Minibinder variants against an antirestriction protein

The target was an antirestriction protein with this sequence: MTDITSSDDIIDVRDITDRVEELREARDDWTECSGDDDKWADTHPDDAAELASLESLLDDIRGYGGDHQWEGDWYPITLIRDGYFTEYAQELVTDIGDMPREIPSYIEIDWEATAANIRTDYSDVEFDGATYWYR

The starting binder had this sequence: SEEEERDKRAFAVKRARYLYLVGLRARVPLGGELWQRASAEIKALFGQMDDLWLRKIRHRMERAVAQ

Predicted starting complex, target first:
Amino acid sequence: MTDITSSDDIIDVRDITDRVEELREARDDWTECSGDDDKWADTHPDDAAELASLESLLDDIRGYGGDHQWEGDWYPITLIRDGYFTEYAQELVTDIGDMPREIPSYIEIDWEATAANIRTDYSDVEFDGATYWYR
Amino acid sequence: SEEEERDKRAFAVKRARYLYLVGLRARVPLGGELWQRASAEIKALFGQMDDLWLRKIRHRMERAVAQ
Repeated sequence: MTDITSSDDIIDVRDITDRVEELREARDDWTECSGDDDKWADTHPDDAAELASLESLLDDIRGYGGDHQWEGDWYPITLIRDGYFTEYAQELVTDIGDMPREIPSYIEIDWEATAANIRTDYSDVEFDGATYWYR
Repeated sequence: SEEEERDKRAFAVKRARYLYLVGLRARVPLGGELWQRASAEIKALFGQMDDLWLRKIRHRMERAVAQ
């Protein structure tokens, strides 16, 4: 299991929901033994911060569409980091073959602008100091 | 997997239609009815191919986790 951080170009939301379930289970198990919910956050501050961060992310991306149903709500599955989005868009456009087959060498494609046009159908979210795109 | 192969075929079919419409749009009067209808279908097909591409990335991530 790898940490879910903004160092990843692509995040699978199913990993997020799985991790939230793990953290909630750990908190609930600890609470049953100790009887004090607030004490778990004091004794497990890193886990509590992670849970809050991931729950905030899920709240931000939750919607009526998406391919991942979790706890009665729908979520996108794939988050694409903003710094990677232009490469993603270039690969997609190239794979489609949407470019002229022979582009004169003096023509430079503005891939950042092209990606921005494609991105208009995407929504954005902030996570771990980075912007991610989803649809 | 069977889903991945269906997605590949669907992408190829949509790609062929998309490229055909791009060529057609270049040959018709700019802004006319056929141009506008081709442009609308082109946009829809691009979104559908983008959706299939995202599913491809999802399958790639699934294989990486399984290993």

All structures and outcomes here were computed, with binding judged from models of each complex rather than measured.

Trial 1 introduced D50H and M61I into helix 2 of the starting binder, and the variant was predicted to bind much more weakly. Binder D50 had hydrogen-bonded to target Y88 and Y122 while touching L92, and binder M61 had rested against target I10. The variant could not be placed on the target with confidence, so its contacts were unknown. Histidine may have been a poor substitute for a small carboxylate between the tyrosine hydroxyls, but the effects of the two mutations could not be separated. The starting binder remained the template, meaning the best design so far, from which each variant was made and against which it was judged.

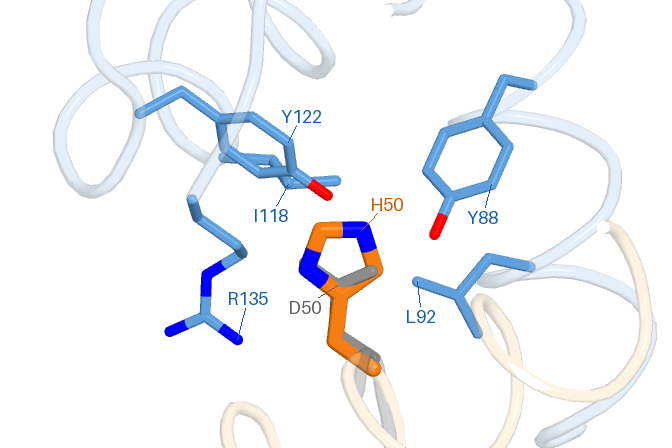
D50H is overlaid on the template's pose near target Y88, L92, Y122 and R135, with the old side chain in gray, the new one in orange and target residues in blue. These views use one predicted model apiece and draw its polar contacts as dashes; the description keeps to bonds found in a majority of the models.

Trial 2 made V65R near the end of helix 2, and predicted binding became much tighter. The valine had made no consistent contact with the target, whereas the arginine formed a salt bridge with target D15. Binder R55 also gained a salt bridge to target D67. A long, positively charged side chain probably suited this position because it could reach an acidic surface that valine was too short to touch. V65R was carried forward into the template.

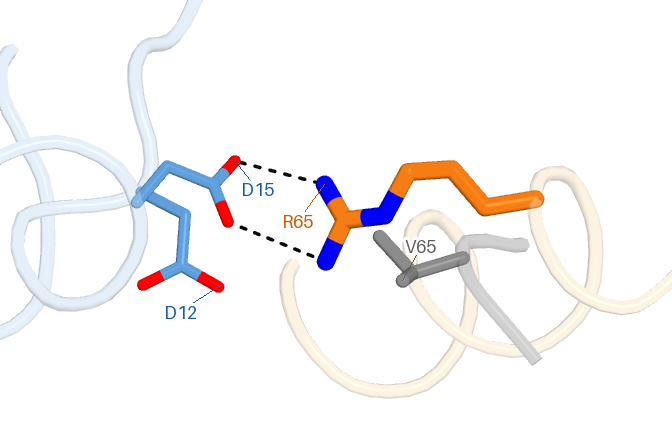
V65R is shown with target D12 and D15.

In trial 3, F46L in helix 2 gave a variant that was expected to bind much more weakly. Binder F46 had sat against a hydrophobic patch made of target L92, I96 and I118. With leucine there, the prediction gave no reliable arrangement of the complex. Leucine is also hydrophobic, so the result suggested that the patch needed the size or flat shape of the phenyl ring as well. The template kept F46.

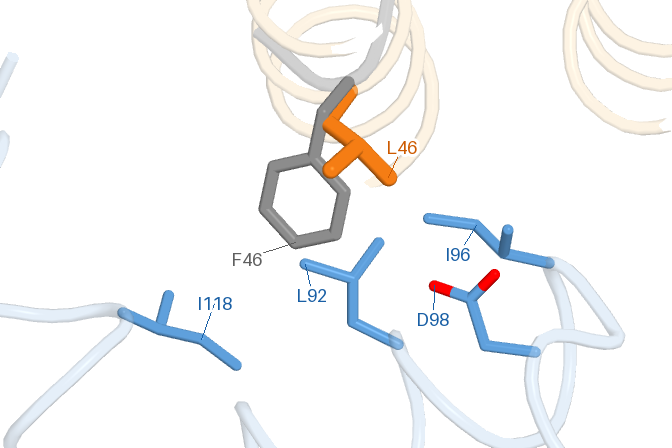
F46L is overlaid on the template's pose beside target L92, I96, D98 and I118.

Trial 4 tested D51E, also in helix 2, and binding was predicted to weaken. Binder D51 had touched target I77 and formed a salt bridge with target R135. The glutamate only grazed R135, and the hydrogen bond from the backbone of binder G47 to that arginine disappeared too. Because the charge was unchanged, the likely problem was geometry, with the extra methylene moving the carboxylate out of position. The mutation was dropped.

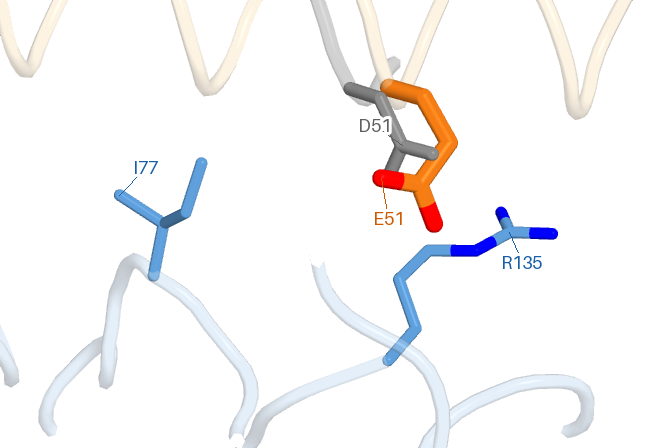
D51E is shown with target I77 and R135.

With D51N, in trial 5, the binder was again predicted to bind more weakly than the template. Asparagine hydrogen-bonded to target R135, but as a neutral residue it could not keep the salt bridge, and the contact with target I77 was absent. Taken with D51E, this suggested that the position needed both a negative charge and the short reach of aspartate. D51 stayed.

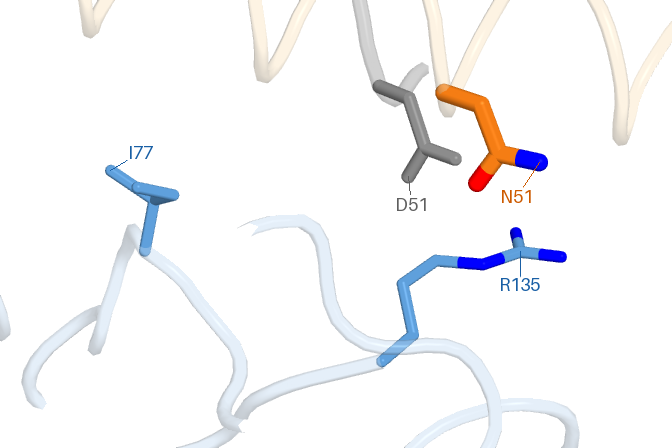
D51N is shown beside target I77 and R135.

Trial 6 made F46Y, which led to much weaker predicted binding. The tyrosine still lay against target L92, I96 and I118, so the local contacts did not explain the size of the loss. Further along the helix, binder L54 exchanged target I80 for Y122, binder R55 lost its salt bridge to target D67, and binder R58 moved away from the like charge of target R14. One possible reason was the cost of putting a hydroxyl into a nonpolar patch that phenylalanine already fitted closely. The template was unchanged.

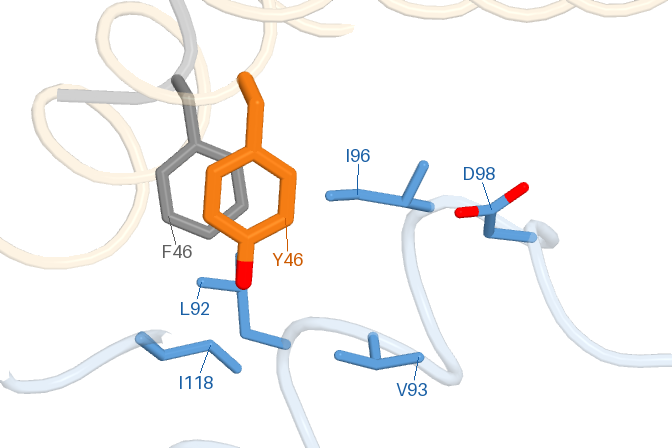
F46Y is shown among target L92, V93, I96, D98 and I118.

Trial 7 placed E62W late in helix 2, and the variant was modelled as binding more weakly. Binder E62 had formed a salt bridge with target R14, although it also lay near the negative charge of target D12. The tryptophan found no lasting contact. Among other shifts, binder L19 gained a contact with target G97, while binder D51 came close to the like-charged target D67 and binder R55 lost its salt bridge there. The pairing with R14 appeared to be worth more than any repulsion from D12, and E62 was retained.

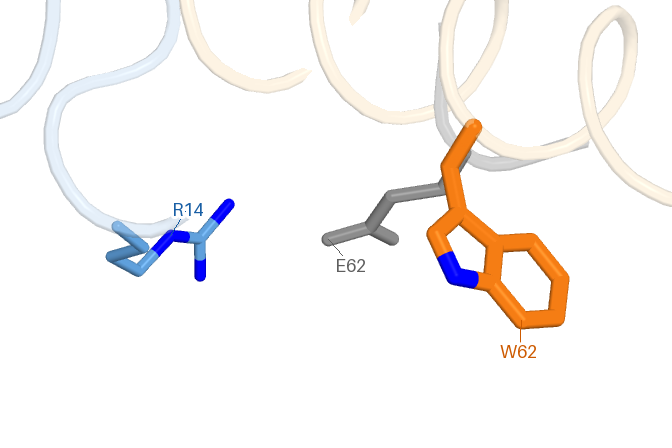
E62W is shown with target R14.

Trial 8 placed W53V in the middle of helix 2, and the variant was modelled as binding more tightly. The tryptophan had covered target Y88, E91, L92 and D95 and hydrogen-bonded to D95, whereas the valine touched only L92 and D95. However, binder K56 gained a salt bridge to target E91, and binder D50 traded a contact with target Y122 for one with R135. The contact of binder F46 with target I118 was lost, as was the salt bridge from binder R55 to target D67. Removing the bulky indole may have given K56 access to the acidic side of the target helix, though these mixed changes did not settle the cause. W53V joined the template.

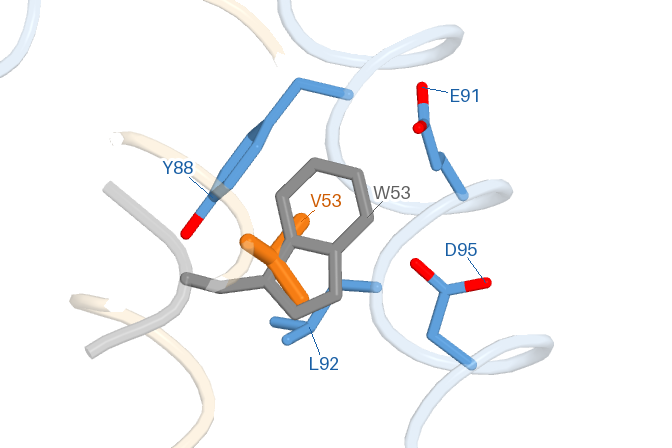
W53V is shown against target Y88, E91, L92 and D95.

In trial 9, R15K in helix 1 left predicted binding essentially unchanged. Like the arginine, the lysine hydrogen-bonded to the backbone of target D95 and lay along target I96. Both residues have a long aliphatic stem ending in a positively charged hydrogen-bond donor, which probably made them interchangeable here. The template kept R15.

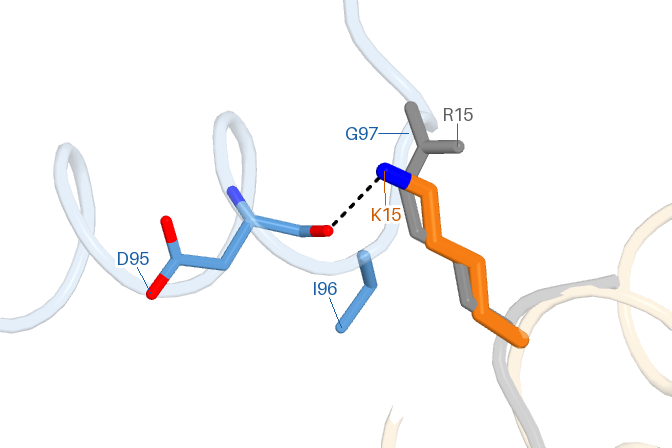
R15K is shown with target D95, I96 and G97.

The L54F variant of trial 10, altered in helix 2, was predicted to bind much more weakly. Binder L54 had nestled among target T78, I80 and Y88, and the phenylalanine kept T78 and Y88 but lost I80. Binder I57 gained a contact with target Y88, but binder R58 and M61 both came away from target I10, and R58 lost a hydrogen bond to target T78. The ring may have been too bulky for the site, displacing the later turns of the helix. It was not kept.

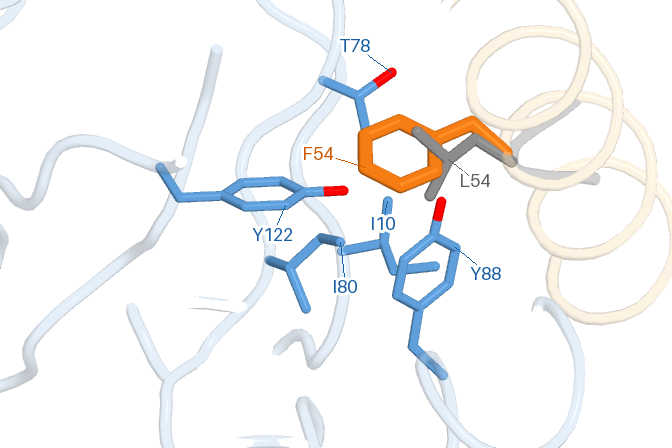
L54F is shown among target I10, T78, I80, Y88 and Y122.

Trial 11 tested M49L in helix 2, and binding was predicted to tighten. Both side chains touched target I96, and the only other change was that binder V53 no longer reached target D95. The contacts therefore offered no clear explanation. Leucine has fewer rotatable bonds than methionine and may have provided the same hydrophobic contact at a lower cost in flexibility. M49L became part of the template.

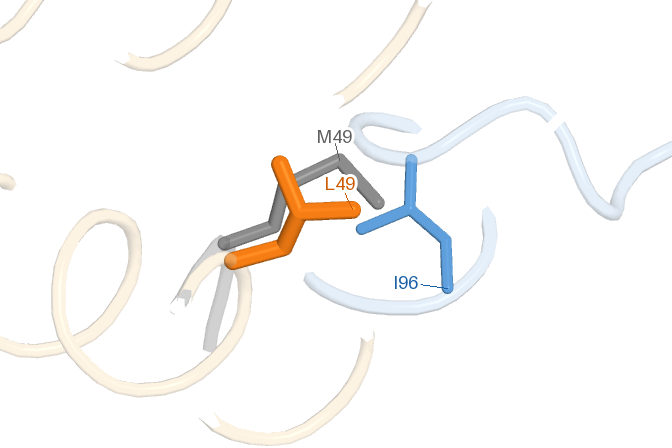
M49L is shown beside target I96.

Trial 12 combined L54Q and R60K in helix 2, giving tighter predicted binding. Where the leucine had made nonpolar contacts with target T78, I80 and Y88, the glutamine lay against I77 and Y88 and hydrogen-bonded to T78 and Y122. Binder R60 had formed a salt bridge with target E91, which K60 only brushed. Among the nearby changes, binder F46 regained target I118, the backbone of binder D50 hydrogen-bonded to target Y88, and binder D51 returned to target I77 and left the like charge of D67. An amide that satisfied the target's hydroxyl groups was a plausible source of the gain, but neither mutation was tested alone. Both were carried forward.

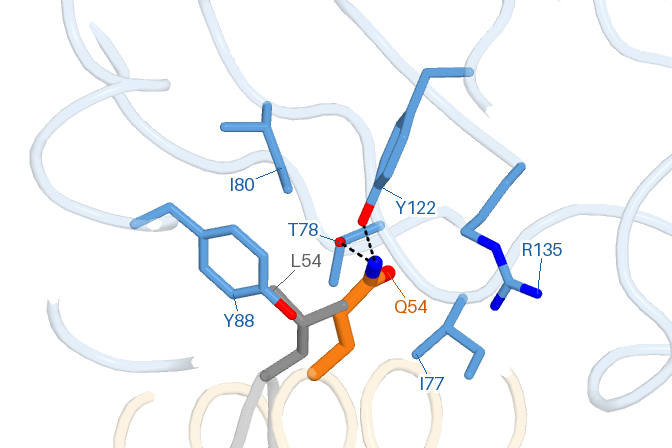
L54Q is shown with target I77, T78, I80, Y88 and Y122.

In trial 13, M61W produced a binder that was expected to bind more weakly. The methionine, in helix 2, had touched target I10, and the tryptophan kept that contact while also reaching target D9. At the other end of the interface, binder L19 lost its contact with target G97. The larger ring may have tilted the binder, although the local contacts showed no obvious fault. M61 remained in the template.

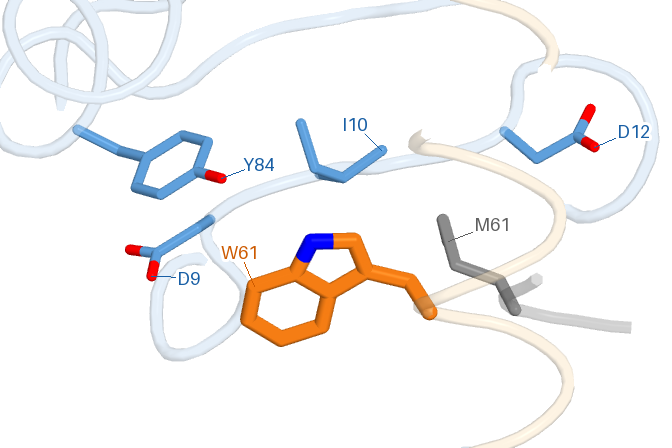
M61W is shown near target D9, I10, D12 and Y84.

Trial 14 made I57L in helix 2, and the variant was predicted to bind about as tightly as the template. The isoleucine had contacted target I10, Y88 and E91, whereas the leucine contacted only Y88. This suggested that the exact branching of the side chain, and its contacts with I10 and E91, mattered little. The template kept I57.

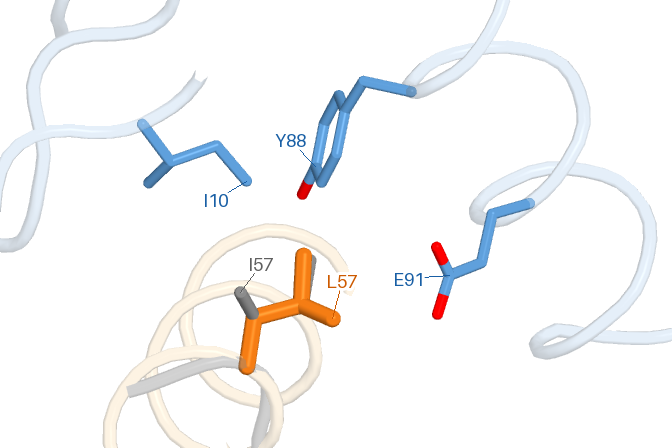
I57L is shown with target I10, Y88 and E91.

With R15L, in trial 15, predicted binding was much weaker. Binder R15 had hydrogen-bonded to the backbone of target D95 and leaned on target I96, and the variant yielded no trustworthy model of the complex. Leucine can offer nonpolar surface, but its side chain is shorter, uncharged and unable to donate a hydrogen bond. Since lysine had been tolerated, the long reach and charged tip were probably what counted. R15 stayed.

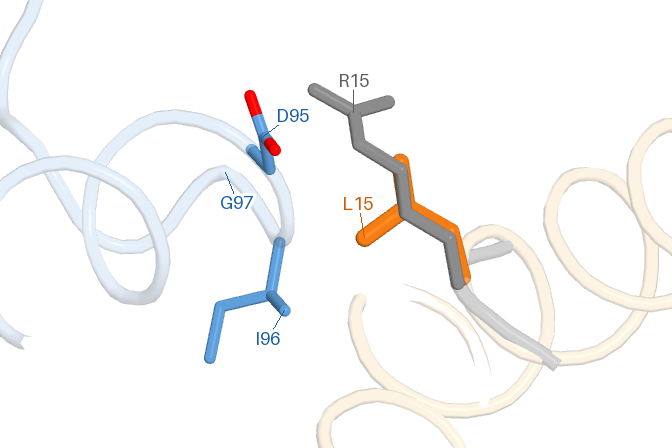
R15L is overlaid on the template's pose next to target D95, I96 and G97.

Trial 16 paired Q54V with R58K in helix 2, and the variant was predicted to bind much more weakly. The valine touched target I10 and T78 but could not reproduce the glutamine's hydrogen bonds to T78 and Y122. Binder R58 had lain against target D12, R14 and I77 and formed a salt bridge with D67. The lysine instead touched I10 and paired with D12, still close to the positive charge of R14. Despite some new contacts elsewhere, binder F46 lost target I118, and the backbones of binder G47 and D50 lost their hydrogen bonds to target R135 and Y88, respectively. The central polar network seemed to have loosened, but the loss could not be assigned to either mutation alone. Neither was kept.

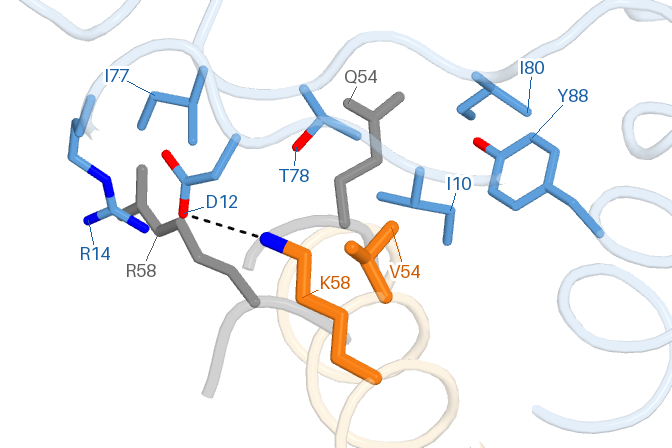
Q54V and R58K are shown with target I10, D12, R14, I77, T78, I80 and Y88.

The best design overall was the template from trial 12, which carried M49L, W53V, L54Q, R60K and V65R. It was predicted to bind much more tightly than the starting binder, and its interface was modelled with confidence.

Its sequence was: SEEEERDKRAFAVKRARYLYLVGLRARVPLGGELWQRASAEIKALFGQLDDLVQRKIRHKMERARAQ

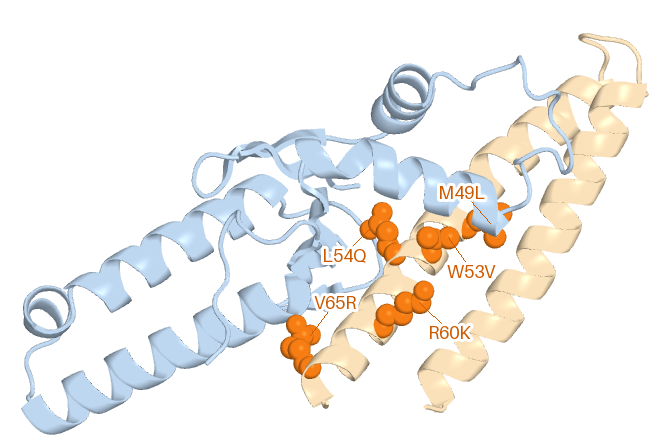
The whole final complex is shown with the target in pale blue, the binder in pale orange and the side chains that differ from the start as orange spheres.

Overall, the predictions favored a binder that covered the hydrophobic patch of target L92, I96 and I118 with closely fitting side chains. That meant phenylalanine at binder position 46, leucine over methionine at 49 and valine over tryptophan at 53. Beside this patch, they favored arginine or lysine at binder position 15 to reach the backbone of target D95.

At the centre of the interface, the favored side chains were polar. Binder D50 engaged target Y88, Y122 and R135, binder D51 paired with R135, and binder Q54 hydrogen-bonded to target T78 and Y122, though the evidence for D50 and Q54 came from double mutations. Toward the end of helix 2, the predictions accepted isoleucine or leucine at binder position 57, and favored methionine at 61 against target I10, glutamate at 62 opposite target R14, and arginine at 65 opposite target D12 and D15. The changes they disfavored in the binder were leucine or tyrosine at 46, leucine at 15, a longer or neutral side chain at 51, and large aromatic rings at 54, 61 and 62.